# Fitting an antibody to an N-acetyltransferase domain

The binder, an antibody Fv, covers a patch of helix, strand and loop where charged side chains lie among hydrophobic ones. The target is an N-acetyltransferase domain-containing protein from Burkholderiaceae. All structures and outcomes here are computed predictions, and real binding may differ.

Target sequence: MGVRDIGAFYDVRFSVRENRIHPHQVDLLDRDLVVRQIEQGGGWLCETNGETVGVCLPVFADKPFIAALFVRPAWHARHIGRELLARAVDWLRQQGARSVTLVTDPGSRADGFYQHLGWRRGELDEYGCQIVFTLDLT

Starting binder: VH: EVQLQQSGPELVKPGASVKISCKTSGYTSKNYKMYWVKQSLGKSLEWIGGNDVGTGKITYKQFFKGKATLTVDKSSSTAYMELRSLTSEDSAVYYCARSRSIYYSAMEFWGQGTSVTVSS VL: DIVMTQSQKFMSTSVGDRVSVTCKSSQNVAYQLAWYQQKPGQSPKALIYSAKNRASGVPDHFTGSGSGTDFTLTISNVQSADLAEYFCQQYDSTPHTFGGGTKLEIK

Folding the sequences together gives this model.
Amino acid sequence: MGVRDIGAFYDVRFSVRENRIHPHQVDLLDRDLVVRQIEQGGGWLCETNGETVGVCLPVFADKPFIAALFVRPAWHARHIGRELLARAVDWLRQQGARSVTLVTDPGSRADGFYQHLGWRRGELDEYGCQIVFTLDLT
Amino acid sequence: EVQLQQSGPELVKPGASVKISCKTSGYTSKNYKMYWVKQSLGKSLEWIGGNDVGTGKITYKQFFKGKATLTVDKSSSTAYMELRSLTSEDSAVYYCARSRSIYYSAMEFWGQGTSVTVSS
Amino acid sequence: DIVMTQSQKFMSTSVGDRVSVTCKSSQNVAYQLAWYQQKPGQSPKALIYSAKNRASGVPDHFTGSGSGTDFTLTISNVQSADLAEYFCQQYDSTPHTFGGGTKLEIK
Repeated sequence: MGVRDIGAFYDVRFSVRENRIHPHQVDLLDRDLVVRQIEQGGGWLCETNGETVGVCLPVFADKPFIAALFVRPAWHARHIGRELLARAVDWLRQQGARSVTLVTDPGSRADGFYQHLGWRRGELDEYGCQIVFTLDLT
Repeated sequence: EVQLQQSGPELVKPGASVKISCKTSGYTSKNYKMYWVKQSLGKSLEWIGGNDVGTGKITYKQFFKGKATLTVDKSSSTAYMELRSLTSEDSAVYYCARSRSIYYSAMEFWGQGTSVTVSS
Repeated sequence: DIVMTQSQKFMSTSVGDRVSVTCKSSQNVAYQLAWYQQKPGQSPKALIYSAKNRASGVPDHFTGSGSGTDFTLTISNVQSADLAEYFCQQYDSTPHTFGGGTKLEIK
């Protein structure tokens, strides 16, 4: 994924109704900040017939995390999300991450998805909005 | 591009208070962590405290509890630190420094510093 | 409070050399460590965050490495403009303590 893919990134992100942006997360939509996250590297997209159908954006920050994992609803249940996530996590491991976190709305499709993949389901985040999942890489 | 502009030098008497401002200009995240740092002449940097503008949480180094008060005016993108009951030991350069966003705690942007001199 | 130790307070080098500035923490801080540069008469400037990531606009001859308790800032191909004091800082737990600094002189 490169900076020129940012339009496709937003297209896929807004095609999904789950995990809407909460007020404290407005920076996840800020173009300049998303560009910086993409420029770190490690972002992946999946294309089919010239159309982007899935995206994953890892961020190496204080606590390494997955900023976005979205797959168009028509393409669910085809392992696209699992493959994108695995590649993003591998990149974070290469950067030296010893664990990875992400957040999702309680009871969402993603809530079950991450549990199935062996991520540890934690408590609500410090804003009381989303469940924190952790994957240990050690 | 992103700049932190601090208020000018302060010369004050013992027992007085000062309020230092730190205005962010340029395009950047509106949710971030603002920190304040003390540097006495020829000395290392000392962390005073931090204000997480996203959560509203404020944390102080123990020594500075009761000495410093951190506030933020989001509408003007200006952070403040008030130092009270000043003594000669408070004479220093004070920096504001901020993170790029709530996801980072590293002090990526620094103000130019505000010299505070407490006359004996 | 976590103590950050920079054992060398002064280092002297020549243009083109490679130098390493070390920093040790009294506790494991994982990769939550930054390096700052302070040139004479100036405010500090961020060089490295997350132990190894260069801040925006920082030349690639600055390299951060290490994790846990032992950290190194490496300056390869030293330039005259690298005359400065270098500070490490942990931000794993409050207060976010700084090292005592290492002054780099260029011959």

Numbering runs sequentially along each chain. Binder residues are marked heavy-chain or light-chain, and unmarked residues belong to the target.

## Trial 1

Where do heavy-chain Gly54 to Val and light-chain Gln32 to Leu place the design relative to the running best, here the starting binder? Above it in predicted binding, so both carry forward.

Heavy-chain Val54 in CDR-H2 packs against Tyr127, which glycine only grazed. Light-chain Leu32 in CDR-L1 trades a hydrogen bond to the Asp62 backbone for packing against that residue. Added packing may explain the gain, but neither mutation is tested alone.

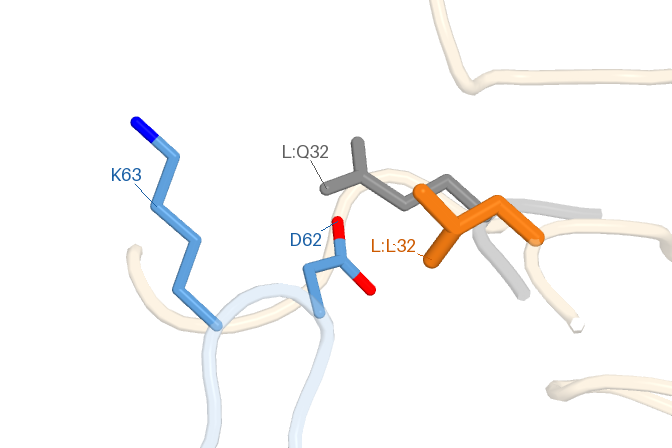
Light-chain Gln32 to Leu beside Asp62 and Lys63, with the old side chain gray, the new one orange and target residues blue. Throughout, dashed lines are the polar contacts of just the one model drawn; the discussion ignores those that don't recur across predictions.

## Trial 2

How does heavy-chain Thr55 to Arg affect binding? The predicted effect is about neutral, and threonine stays.

In CDR-H2, threonine rests against Glu126 and Tyr127. Arginine forms a salt bridge with Glu126 but loses Tyr127, and the two effects may cancel.

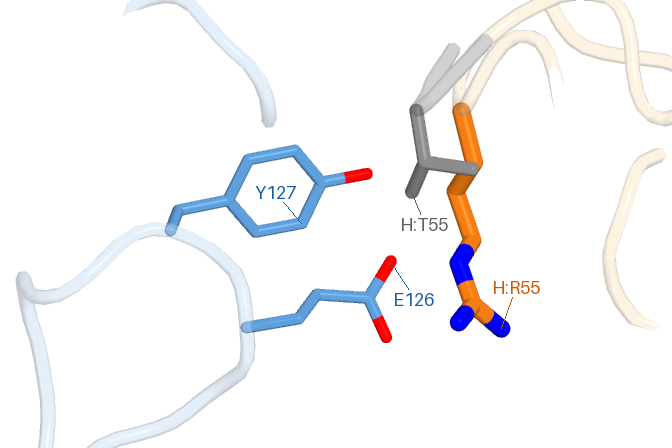
Heavy-chain Thr55 to Arg near Glu126 and Tyr127.

## Trial 3

Could light-chain Asn53 to Phe boost affinity? Yes, it is predicted to, and it joins the running best.

Asparagine at this CDR-L2 position hardly reaches Phe60. Phenylalanine lies against Gln40, Phe60, Trp91 and Gln95, probably because a broad ring suits this partly aromatic surface. Nearby, light-chain Tyr49 replaces heavy-chain Tyr104 as the hydrogen-bond partner of Gln40.

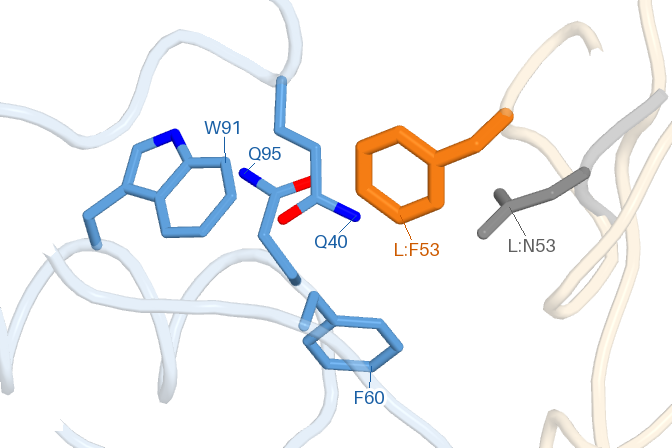
Light-chain Asn53 to Phe among Gln40, Phe60, Trp91 and Gln95.

## Trial 4

Is there cause for concern in combining heavy-chain Tyr27 to Lys, heavy-chain Lys33 to Ala and light-chain Tyr31 to Val? Yes, binding is predicted to worsen greatly, and none is kept.

In CDR-H1, heavy-chain Lys27 loses tyrosine's hydrogen bond and packing with Asp30, while heavy-chain Ala33 loses a marginal contact with Asp62. In CDR-L1, light-chain Val31 keeps Phe60 but gives up Pro64 and a hydrogen bond to the Asp62 backbone, which its side chain cannot make. Any of these losses may contribute.

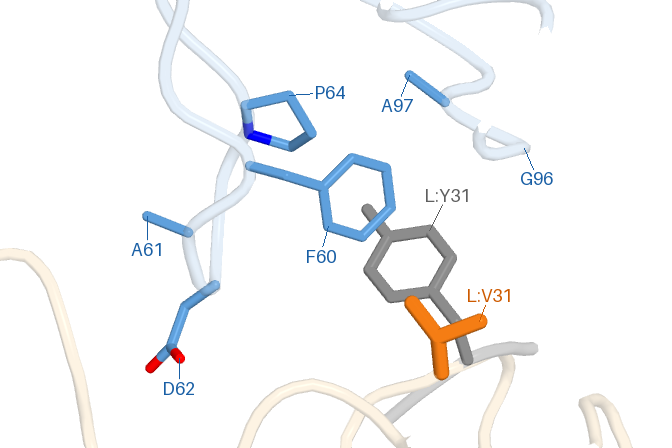
Light-chain Tyr31 to Val near Phe60, Ala61, Asp62 and Pro64.

## Trial 5

Would heavy-chain Tyr27 to Phe with heavy-chain Tyr104 to Ser tighten or loosen the grip? Neither, by prediction, so the running best stands.

Heavy-chain Phe27 lets go of Asp30, and heavy-chain Ser104 in CDR-H3 no longer packs on Ala61. Other residues may compensate: heavy-chain Thr28 hydrogen-bonds to Asp30, and heavy-chain Lys33 forms a salt bridge with Asp62.

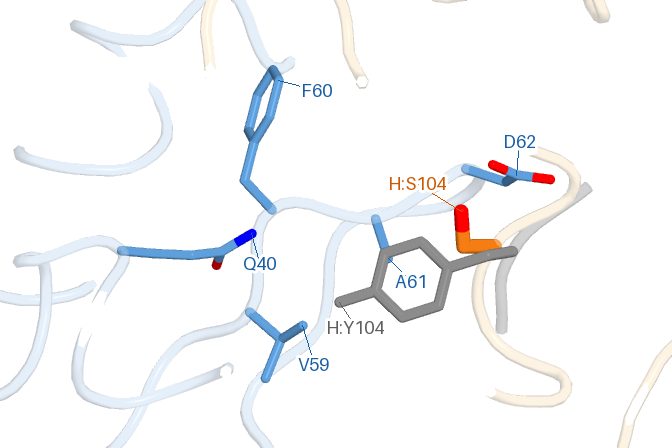
Heavy-chain Tyr104 to Ser near Gln40, Ala61 and Asp62.

## Trial 6

Do heavy-chain Arg100 to Glu and light-chain Phe53 to His reduce the hold on the target? Yes, the modelled hold is weaker, and both are dropped.

In CDR-H3, heavy-chain Glu100 replaces a like-charge encounter with Arg36 by a salt bridge. However, it loses Leu33, and heavy-chain Glu108 loses its own bridge to Arg36, so one ion pair merely displaces another. Light-chain His53 retains only Phe60 of phenylalanine's partners. Lost packing at either site could explain the decline.

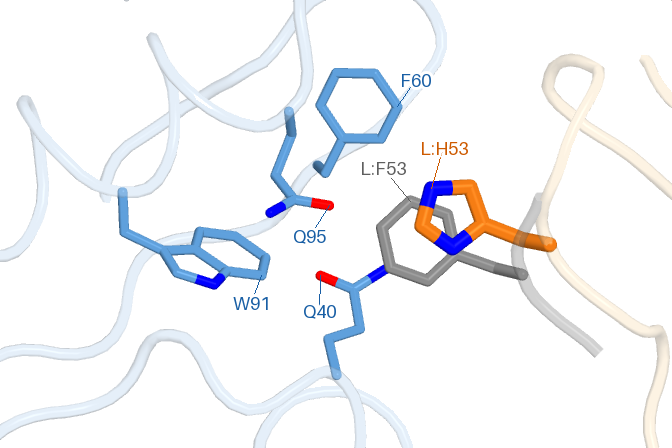
Light-chain Phe53 to His near Gln40, Phe60, Trp91 and Gln95.

## Trial 7

Where does the variant with heavy-chain Ser29 to Arg, heavy-chain Arg100 to Phe and light-chain Tyr91 to His land? Above the running best in predicted binding, and all three carry forward.

Heavy-chain Arg29 in CDR-H1 exchanges a hydrogen bond to Asp27 for a salt bridge with Asp30, while heavy-chain Asn31 picks up Asp27. Heavy-chain Phe100 removes the positive charge beside Arg36 and lies along a helix, against Asp32, Leu33 and Arg36. Light-chain His91 in CDR-L3 largely withdraws from Asp62. Better charge matching and packing are plausible causes, though the contributions cannot be separated.

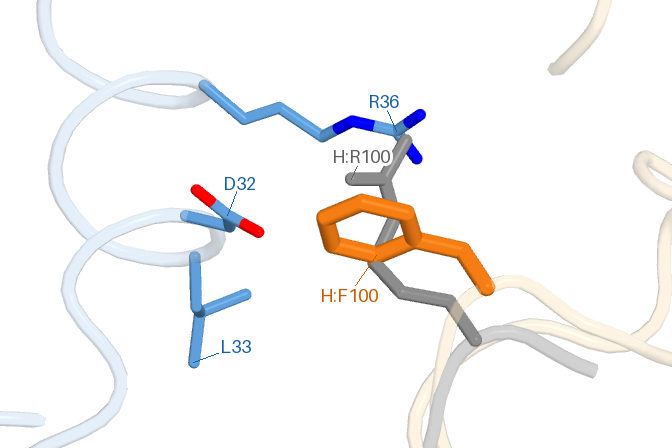
Heavy-chain Arg100 to Phe beside Asp32, Leu33 and Arg36.

## Trial 8

What effect does light-chain Ser50 to Leu have? Computed binding is essentially unaltered, and serine remains.

Serine in CDR-L2 only brushes Phe60, whereas leucine packs against Phe60 and Ala61. The gain may be offset by lost hydrogen bonds, from light-chain Tyr31 to the Ala61 backbone and from heavy-chain Tyr27 to Asp30.

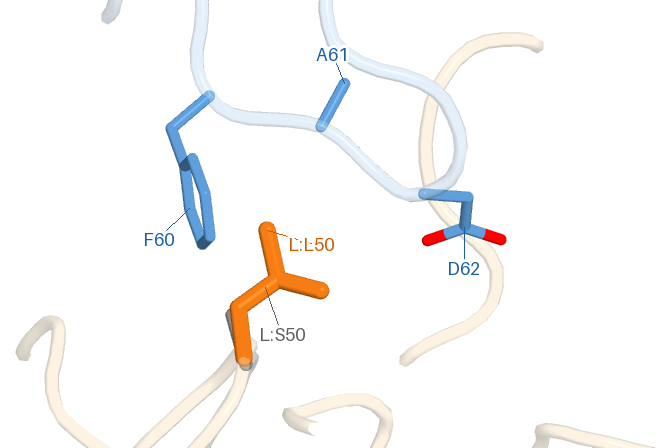
Light-chain Ser50 to Leu near Phe60, Ala61 and Asp62.

## Trial 9

Could heavy-chain Ile102 to Val with light-chain Leu32 to Val raise affinity? No, it is expected to stay level, and neither is adopted.

Heavy-chain position 102 in CDR-H3 scarcely meets Asp27 with either side chain. The shorter light-chain Val32 retreats from Asp62, but light-chain His91 gains a hydrogen bond there, perhaps making up the difference.

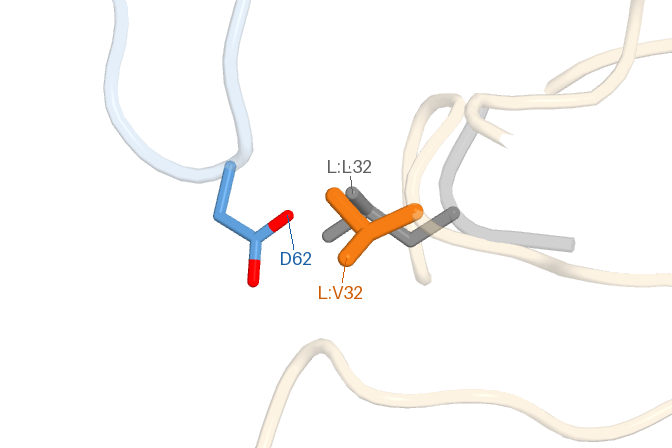
Light-chain Leu32 to Val beside Asp62.

## Trial 10

Should heavy-chain Arg29 to Gly, heavy-chain Tyr104 to Arg and light-chain Ser50 to Asn worry a designer? Yes, predicted binding worsens, so the running best is unchanged.

Heavy-chain Gly29 forfeits the Asp30 salt bridge. Heavy-chain Arg104 loses tyrosine's packing on Arg36 and Ala61 and its hydrogen bond to Gln37. It also brings positive charge near Arg36, whose bridge to heavy-chain Glu108 disappears. These costs apparently outweigh light-chain Asn50's packing on Phe60 and hydrogen bond to the Ala61 backbone.

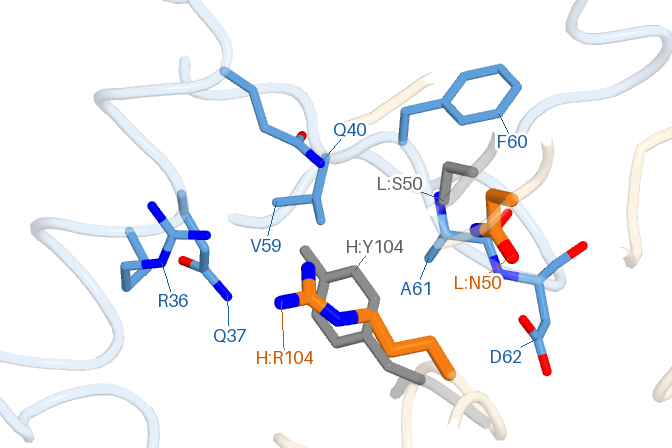
Heavy-chain Tyr104 to Arg and light-chain Ser50 to Asn near Arg36, Gln37, Phe60 and Ala61.

## Trial 11

Would heavy-chain Phe100 to Leu, heavy-chain Tyr103 to Asn and light-chain Tyr31 to Asn tighten or loosen the grip? They loosen it in the model and are discarded.

Heavy-chain Leu100 no longer reaches Asp32. Heavy-chain Asn103 in CDR-H3 keeps Phe65 and the backbone hydrogen bond with Asp62, but loses Leu28 and Leu33. Light-chain Asn31 keeps Phe60 but loses Gly96 and the hydrogen bonds to the Ala61 and Asp62 backbone. The smaller side chains seem unable to span what the rings covered.

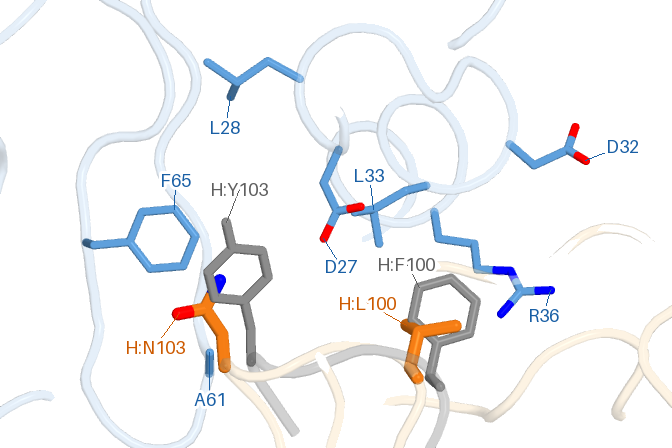
Heavy-chain Tyr103 to Asn and Phe100 to Leu near Leu28, Asp32, Leu33, Arg36 and Phe65.

## Trial 12

Do heavy-chain Arg29 to Ser, light-chain Leu32 to Arg and light-chain Phe53 to Ser reduce the hold? Yes, the predicted hold slackens, and none is retained.

Heavy-chain Ser29 returns to Asp27, abandoning the Asp30 salt bridge. Light-chain Arg32 packs on Asp62 and hydrogen-bonds to its backbone, without forming a salt bridge. Light-chain Ser53 is too small to cover Gln40 and Phe60, a likely cost given trial 3.

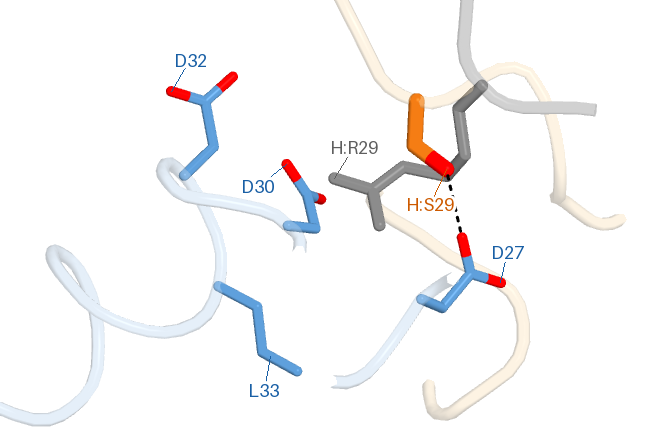
Heavy-chain Arg29 to Ser near Asp27 and Asp30.

## Trial 13

Where do the heavy-chain mutations Tyr27 to Leu, Phe100 to Leu and Ser105 to Asn leave the design? Below the running best in predicted binding, so they are set aside.

Heavy-chain Leu27 cannot hydrogen-bond to Asp30. Heavy-chain Asn105 in CDR-H3 preserves serine's hydrogen bonds to Asp62 and adds packing. Heavy-chain Leu100 again misses Asp32, while heavy-chain Tyr103 and Tyr104 slip from Leu33 and Arg36 respectively. Looser packing along this helix may be responsible.

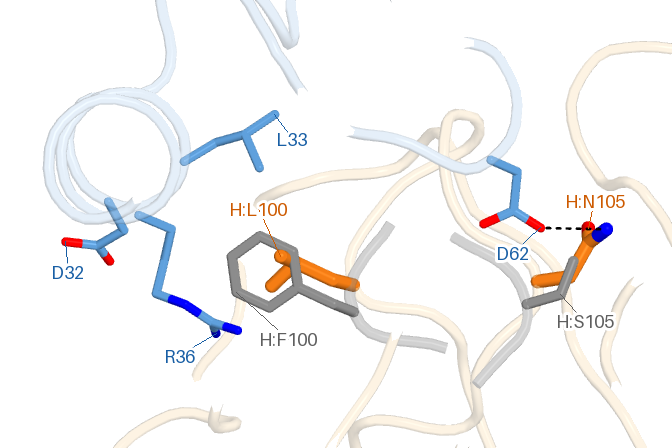
Heavy-chain Phe100 to Leu and Ser105 to Asn near Asp32, Leu33, Arg36 and Asp62.

## Trial 14

How do heavy-chain Arg29 to Ile, light-chain Tyr31 to Leu and light-chain Lys52 to Asn affect binding? Predicted binding suffers severely, and they are not kept.

The variant has no reliably modelled position on the target, so its contacts are unknown. The replaced residues supplied the Asp30 salt bridge, hydrogen bonds to the Ala61 and Asp62 backbone, and a CDR-L2 hydrogen bond to Gln95, respectively. Disturbing these separate anchors together may be too much.

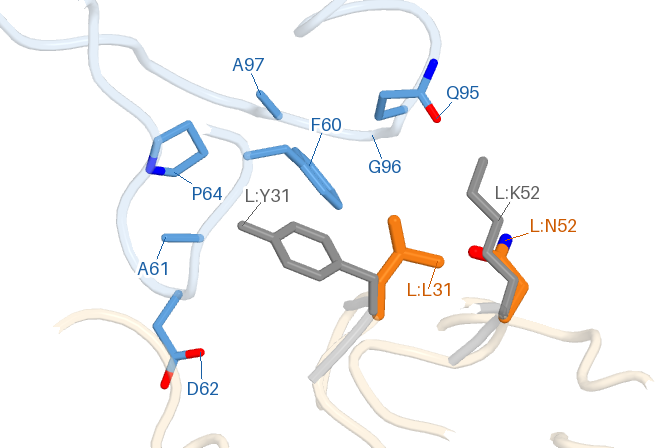
Light-chain Tyr31 to Leu and Lys52 to Asn, laid onto the earlier design's pose near Phe60, Ala61, Asp62 and Gln95.

## What this target wants

The best design comes from trial 7, with a confidently modelled interface and far better predicted binding than the start. It carries heavy-chain Arg29, Val54 and Phe100, and light-chain Leu32, Phe53 and His91.

Final binder: VH: EVQLQQSGPELVKPGASVKISCKTSGYTRKNYKMYWVKQSLGKSLEWIGGNDVVTGKITYKQFFKGKATLTVDKSSSTAYMELRSLTSEDSAVYYCARSFSIYYSAMEFWGQGTSVTVSS VL: DIVMTQSQKFMSTSVGDRVSVTCKSSQNVAYLLAWYQQKPGQSPKALIYSAKFRASGVPDHFTGSGSGTDFTLTISNVQSADLAEYFCQQHDSTPHTFGGGTKLEIK

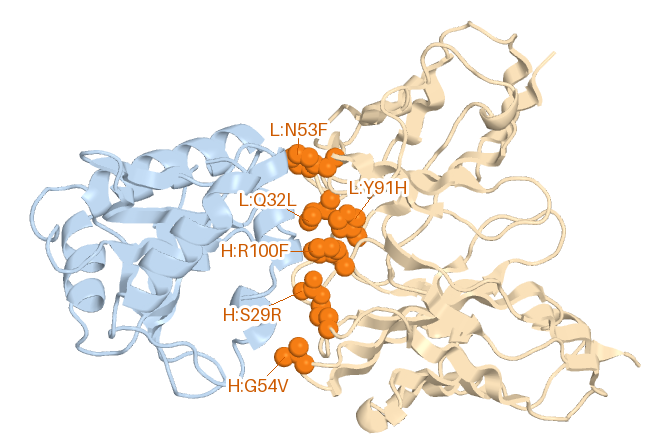
The final complex, with the target pale blue, the binder pale orange and side chains that differ from the start as orange spheres.

The predictions favor aromatic side chains across the patch: light-chain Phe53 against Gln40 and Phe60, heavy-chain Phe100 along Asp32, Leu33 and Arg36, and heavy-chain Tyr103 over Leu28, Leu33 and Phe65. They also favor light-chain Tyr31, which combines packing on Phe60 with hydrogen bonds to the target backbone. Of these, only light-chain Phe53 is tested alone.

Polar partners complete the favored interface: positive heavy-chain Arg29 for Asp30, negative heavy-chain Glu108 for Arg36, and hydrogen bonds from heavy-chain Ser105 to Asp62 and light-chain Lys52 to Gln95.

The predictions argue against shrinking those four aromatic residues, removing heavy-chain Arg29 or placing positive charge beside Arg36. They give little reason to add a salt bridge or extra packing when it costs an existing contact.